Scientist: The target is a chromo domain-containing protein from Hirsutella rhossiliensis. Its sequence, possibly just one domain, is: MQGEKLWAIEAILDSKRTKQKGFQYHILWRGFDLEQATWEPLQNVVNAHIAIRDFEKHSKNKPRPTKQEVQNARLQAQQDVEESEAME

Our starting binder is an antibody Fv, with each chain numbered sequentially: VH: EVQLVQSGAEVKKPGESLKISCQAFGYTFTFFDIEWIRQMPGQGLEWIGLILPAKDMTNYNENFKGQATLSADKSSSTAYLQWSSLKASDTAMYFCARLNAFDPGDLYYDYWGQGTMVTVSS VL: DVVMTQTPLSLPVTPGEPASISCTSGQSLVNRYGITLLHWYLQKPGQSPKLLIYKVSDRYSGVPDRFSGSGSGTDFTLKISRVEAEDVGVYFCSQSLQVPVTFGQGTKLEIK

The predicted pose of the binder on its target:
């Protein structure tokens, strides 16, 4: 266990980049309807490797995160773990 | 070290309500789904529903909509199952379990609470 | 709901002998990534269920190699090569492909 978010993702539906929120994936959560899908910042799903690979394979015209966005997301994900552990 | 600790056994009368707690230890509570499963005497396991504590999102077995309510308190790392208007047929051992979801392909319950026996009798 | 059917429901075994439990699902348990979401849990007397085998054949941490799982599609088998007294309990197969998660009826393994 790598101390990472292990939320049950059914599928990645879409991606986008905005000035306000940066890169995001549209996530369908396992056991929830399409209406309940959420746009997630990259740090929340950076380790969903199989789902990301599958989305990229089947969605070639959609944005992909840059190297810098991935690095920033990993740093933020690490900070989220540290903050969670400090609150415990 | 991962542990799910449930509240103690309860004896109830028909029509009463129930609130069971499931407190998580040894991991970051908001990083995993918590699912609830019951085991009626002499019978198999029945899925009640799930909660994703980070999103406060819930889903229920259709058989239990209107009866079961799932909630979570992130500050105490505790999930709750509430059950309204108990019937004798709700007598069961109630479990919480952590869903391991390392990538979409690894979907199993790696840790279970010890169970809460609920007996409903007049 | 995906129906899970186990046989046998009662399995008395002499220590040291093999045991085999069958589980059949009402539909394929293969997800879109080609992974089969069929798992086995053991509930020892007075305990909660514990994960034994996941994804058909992968042993969970600490599970002895006398336990093995096999199968594909809709038909699955759990085998114990040499039953020991500590293996007593109820074995459940389970699918996690769809909610509600469903379980077989359980197979009670006993020493005779």

Where does it sit?

Colleague: Across the target's N-terminal stretch around Leu6 and Trp7, the segment from Trp29 to Phe32, and helical patches around Ile50 and Val81. All structures and outcomes here are computed, not measured in a lab.

Scientist: The first round combines heavy Phe32Tyr and Leu52Ile. The phenylalanine contacts target Leu6, the leucine Trp7 and Trp29. What happens to binding?

Colleague: Predicted binding is about unchanged, so the parent sequence, our best so far, stays. Tyrosine keeps Leu6, while isoleucine trades Trp7 for target Phe32. Both substitutions are conservative, which may explain the tolerance.

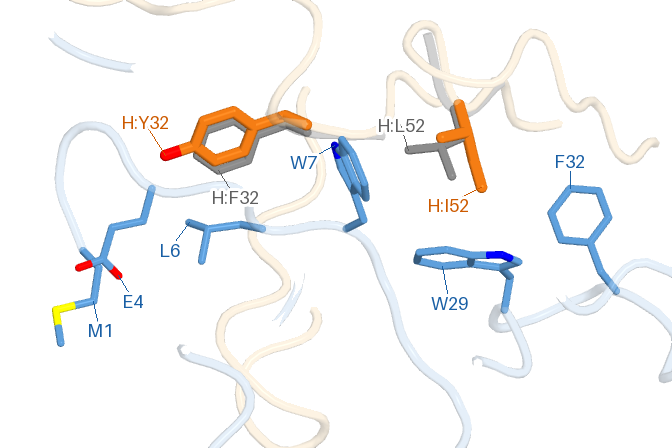
Heavy Phe32Tyr and Leu52Ile near Leu6, Trp7, Trp29 and Phe32, with old side chains gray, new ones orange and target residues blue. In every panel, a dashed line is a polar contact in that particular model; a bond that most other predictions lack is treated as absent in the text.

Scientist: Heavy Asp103, in CDR-H3, lies against target Ala48 to Ile50 and hydrogen-bonds to Ile50's backbone. Light Tyr33 contacts Ile50, Ala51 and Asp54. Are heavy Asp103Tyr and light Tyr33Asn beneficial?

Colleague: No, they are predicted to be very detrimental. The new tyrosine reaches Ile9 but loses the hydrogen bond, and the asparagine retains only Ile50. Both changes probably loosen the hold on this helix.

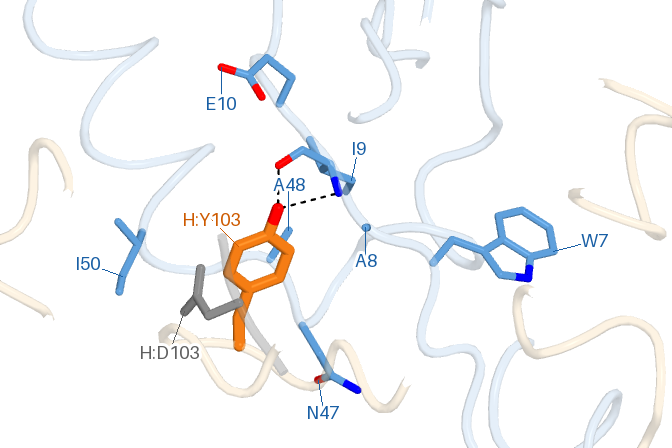
Heavy Asp103Tyr near target Ile9, Ala48 and Ile50.

Scientist: Heavy Phe32 rests on target Leu6, and heavy Pro104 on Ala51. Do Phe32Tyr and Pro104Val undermine the parent sequence?

Colleague: No, they build on its predicted binding and are carried forward. Tyrosine keeps Leu6, valine meets Ile9 and Ile50, and heavy Thr28 gains a hydrogen bond to Ser84. Valine's fit against two isoleucines is a plausible cause, though it isn't tested alone.

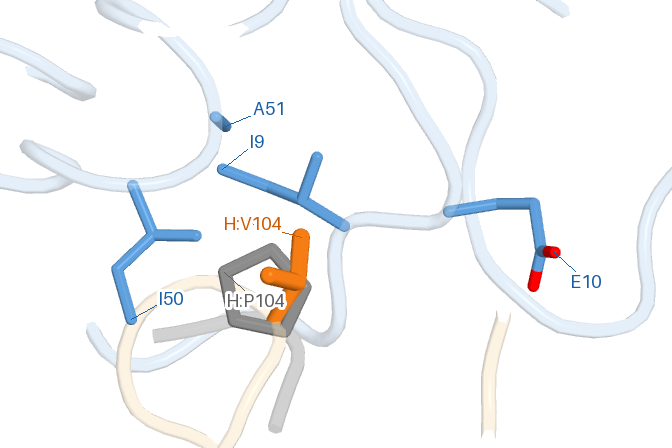
Heavy Pro104Val near target Ile9, Ile50 and Ala51.

Scientist: Heavy Lys55 lies along target Trp7 and Trp29 and forms a salt bridge with Glu40. Light Val99 touches Gly31. Do heavy Lys55Arg and light Val99Glu improve the binder?

Colleague: It appears not; predicted binding worsens sharply. Arginine keeps Trp7 and Glu40 but loses Trp29, while glutamate pairs with Arg30. Lysine may fit the two tryptophans better, or the added charge may be costly to bury.

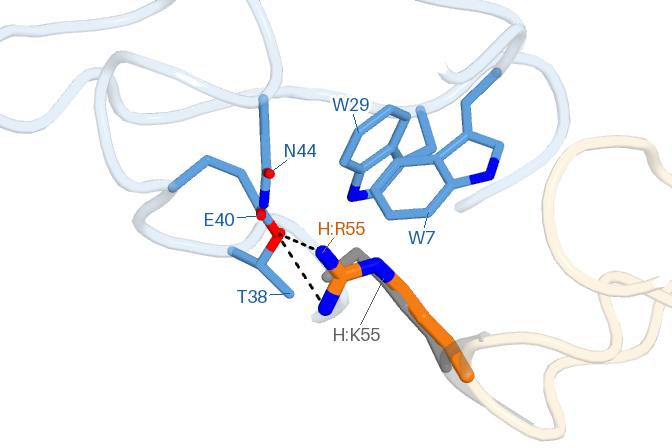
Heavy Lys55Arg near target Trp7, Trp29 and Glu40.

Scientist: Heavy Thr58 only grazes target Phe32, as heavy Leu99 does Leu6, Ala8 and Arg30. How would you characterise Thr58Pro with Leu99Gln?

Colleague: Impaired binding, in the model. Both new residues remain marginal to the interface, so the contacts don't explain it.

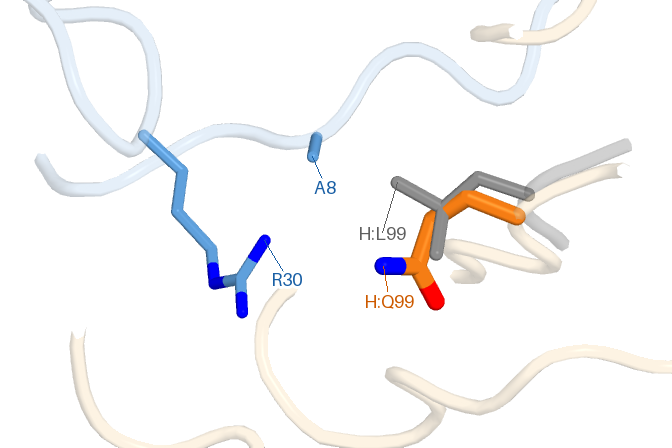
Heavy Leu99Gln near target Ala8 and Arg30.

Scientist: Heavy Thr28 hydrogen-bonds to target Ser84, and heavy Ala101 sits on Ala8. Is binding preserved, improved or reduced after Thr28Arg and Ala101Leu?

Colleague: Greatly reduced, by prediction. Arginine bonds to Asp80's backbone and leucine spans Leu6 to Ala8, but heavy Phe31 loses its backbone hydrogen bonds to Leu6 and Trp7. The added bulk may displace that loop.

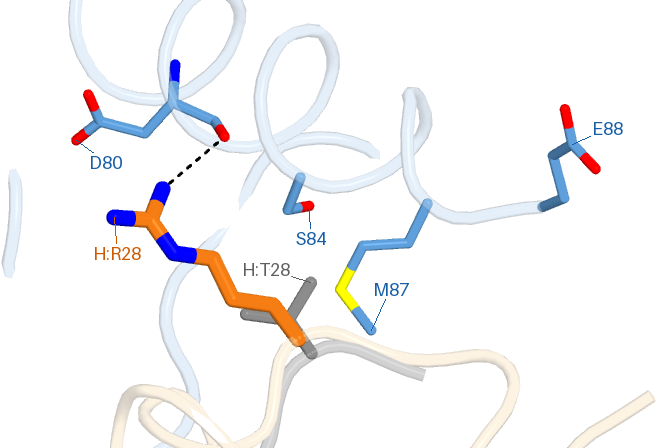
Heavy Thr28Arg near target Asp80 and Ser84.

Scientist: Heavy Leu52 contacts target Trp7, and heavy Phe102 contacts Leu6 and Asn47. What follows from Leu52Tyr with Phe102Gly?

Colleague: Predicted binding weakens. Tyrosine leaves Trp7 for Ala8, Trp29 and Phe32, adding hydrogen bonds to the Ala8 and Arg30 backbones. Glycine barely reaches Leu6, and losing the ring may outweigh those gains.

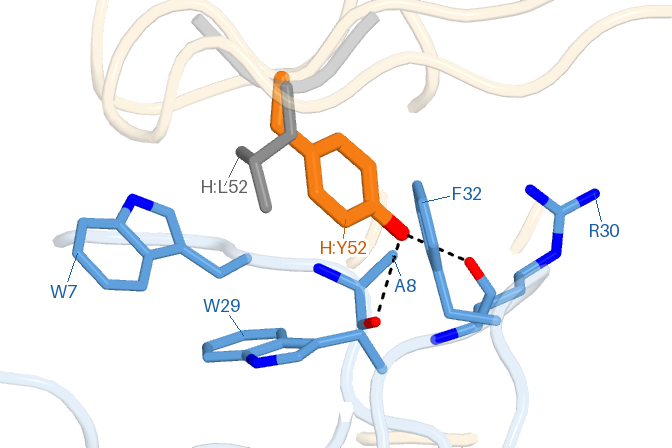
Heavy Leu52Tyr near target Trp7, Ala8, Trp29, Arg30 and Phe32.

Scientist: Heavy Leu99 skims target Leu6, Ala8 and Arg30, while heavy Asp103 now bonds to the backbone from His49 to Ala51. Are Leu99Phe and Asp103Gly beneficial?

Colleague: No, the model finds them detrimental. Phenylalanine settles against Ala8 and Arg30, but glycine makes no lasting contact. Aspartate probably caps the start of that helix, accepting hydrogen bonds from exposed amides as neither glycine nor tyrosine does.

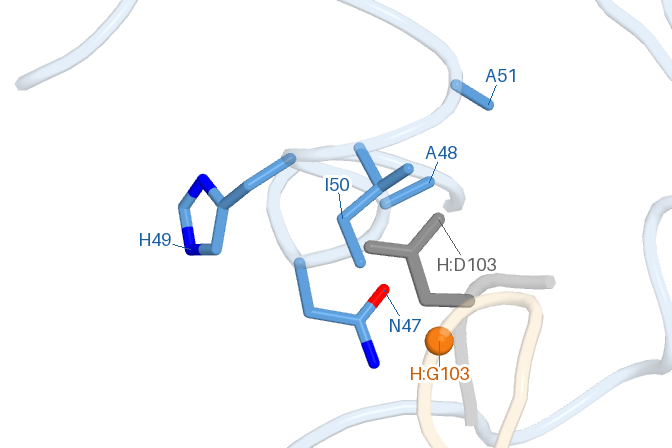
Heavy Asp103Gly near target His49, Ile50 and Ala51.

Scientist: Heavy Thr28 bonds to target Ser84, and heavy Asp33 brushes Ala8. Do Thr28Ile and Asp33Asn undermine the parent sequence?

Colleague: No, predicted binding improves, and both are kept. Isoleucine gives up the hydrogen bond but lies against Val81, Ser84 and Glu85; asparagine just brushes Leu6 and Ala8. Broader packing could help, as could removing a charge near nonpolar residues.

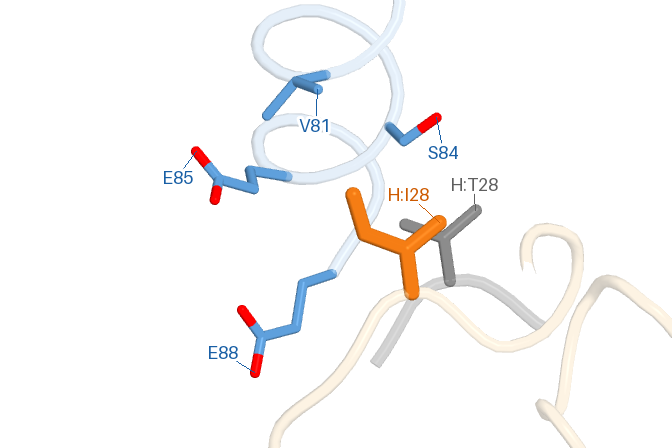
Heavy Thr28Ile near target Val81, Ser84 and Glu85.

Scientist: Heavy Phe31 covers target Gly3 to Lys5 and Val81, with a backbone bond to Leu6. Light Tyr33 contacts Ile50 and Asp54 and bonds to Glu10's backbone. Do heavy Phe31Val and light Tyr33Phe improve things?

Colleague: It appears not; predicted binding falls steeply. Valine contacts only Trp7, and the new phenylalanine keeps its packing but loses the hydrogen bond. Either the missing ring or the missing hydroxyl could be responsible.

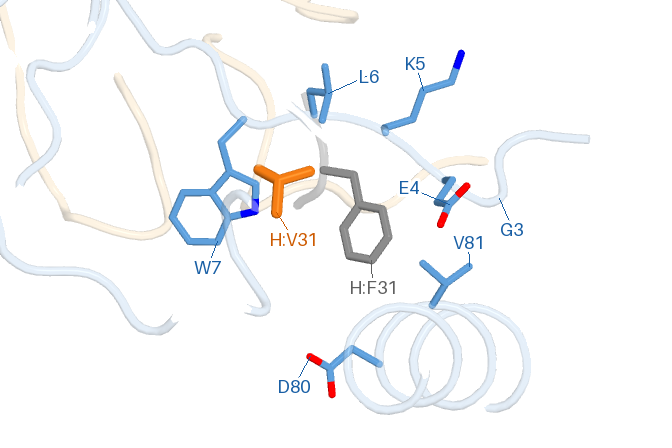
Heavy Phe31Val near target Gly3 to Trp7 and Val81.

Scientist: Heavy Asn33 hardly touches target Leu6 and Ala8, and light Leu97 hardly touches Arg30. How do heavy Asn33Leu and light Leu97Ile fare?

Colleague: Predicted binding improves, and this becomes the parent sequence. The new leucine meets Trp7, heavy Ala101 gains Leu6, and the isoleucine stays peripheral. Nonpolar contact with the tryptophan is the likelier explanation, though the mutations come together.

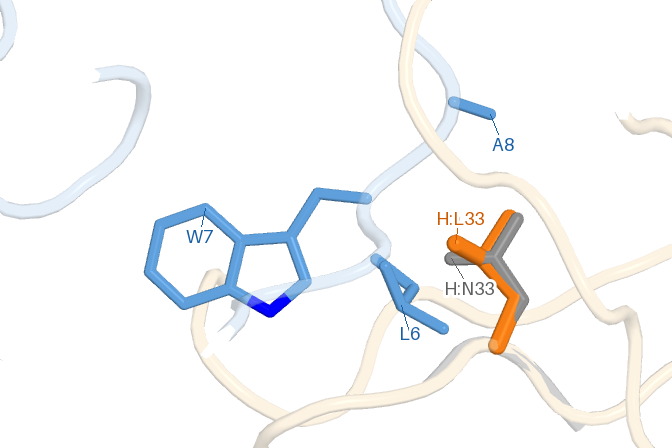
Heavy Asn33Leu near target Leu6, Trp7 and Ala8.

Scientist: Heavy Phe31 still covers target Gly3 to Lys5 and Val81, and heavy Phe102 contacts Glu4, Leu6 and Asn47. Is binding preserved, improved or reduced with Phe31Lys and Phe102Thr?

Colleague: Much reduced, in the prediction. Both replacements make only glancing contact, and heavy Tyr32 and Ala101 lose Leu6. The two rings seem to hold the target's N-terminal stretch in place.

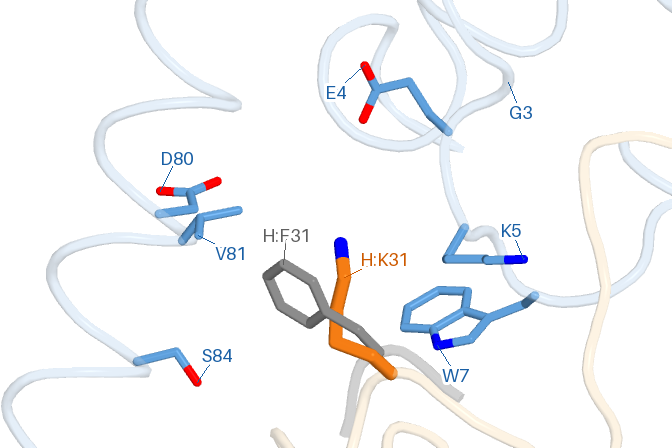
Heavy Phe31Lys near target Lys5, Trp7 and Val81.

Scientist: Heavy Tyr32 rests on target Leu6, and heavy Leu107 on Arg30. What consequence do Tyr32Ser and Leu107Tyr have?

Colleague: Binding is expected to weaken. The new tyrosine keeps Arg30, adds Ala8 and bonds to Ile9's backbone, but serine scarcely reaches Leu6. Uncovering that leucine may cost more than is gained.

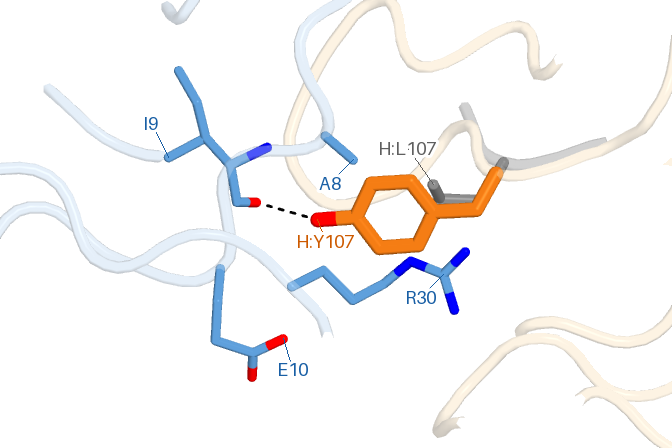
Heavy Leu107Tyr near target Ala8, Ile9 and Arg30.

Scientist: Heavy Ile28 contacts target Val81, Ser84 and Glu85, and heavy Leu33 contacts Trp7. Are Ile28Thr and Leu33Asp, which restore the starting residues, beneficial?

Colleague: No, they are predicted to be detrimental. Threonine regains the Ser84 bond, but aspartate has no stable contact, and heavy Ala101 and Phe102 lose Leu6. This supports nonpolar residues at these positions, without separating their contributions.

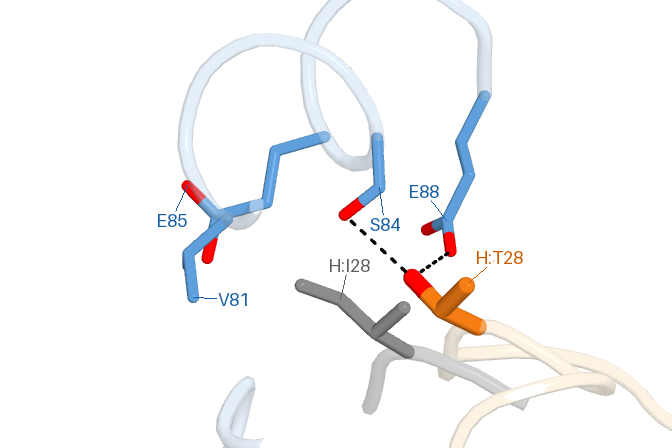
Heavy Ile28Thr near target Val81, Ser84 and Glu85.

Scientist: Heavy Asn59 bonds to target Gly31's backbone and touches Phe32, while heavy Phe102 contacts Glu4, Leu6 and Asn47. Do Asn59Tyr and Phe102Met undermine the parent sequence?

Colleague: Yes, predicted binding declines. Tyrosine lies against Gly31 and Phe32 without the hydrogen bond, and methionine loses Asn47. Either loss could account for it.

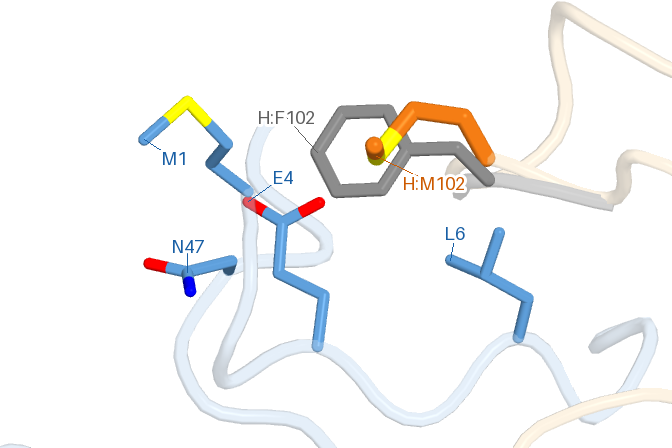
Heavy Phe102Met near target Glu4, Leu6 and Asn47.

Scientist: Which design is best overall?

Colleague: The one with heavy Thr28Ile, Phe32Tyr, Asp33Leu and Pro104Val, plus light Leu97Ile. Its interface is confidently modelled, and its predicted binding is far better than the start's. Its sequence is: VH: EVQLVQSGAEVKKPGESLKISCQAFGYIFTFYLIEWIRQMPGQGLEWIGLILPAKDMTNYNENFKGQATLSADKSSSTAYLQWSSLKASDTAMYFCARLNAFDVGDLYYDYWGQGTMVTVSS VL: DVVMTQTPLSLPVTPGEPASISCTSGQSLVNRYGITLLHWYLQKPGQSPKLLIYKVSDRYSGVPDRFSGSGSGTDFTLKISRVEAEDVGVYFCSQSIQVPVTFGQGTKLEIK

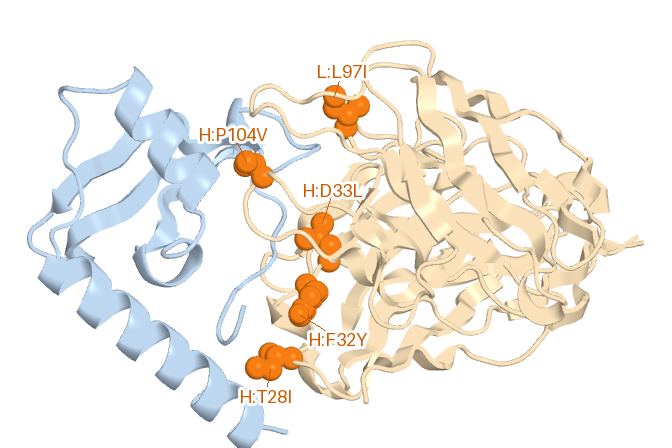
The final complex, with the target pale blue, the binder pale orange and side chains that differ from the start as orange spheres.

Scientist: So what does this target want from a binder?

Colleague: The predictions favor aromatic rings at heavy 31, 32 and 102 around the target's N-terminal stretch, and aliphatic side chains at heavy 28 against Val81, heavy 33 against Trp7, and heavy 104 against Ile9 and Ile50.

They also favor keeping specific polar partners: heavy Asp103 for the helix backbone at His49 to Ala51, heavy Lys55 for Glu40 and the tryptophans, heavy Asn59 for Gly31, and light Tyr33 for Glu10. Because mutations come in pairs, these individual preferences are inferences.

The changes to avoid, by these predictions, are swapping those rings for nonaromatic residues, crowding heavy 101, and giving up established backbone hydrogen bonds for extra bulk.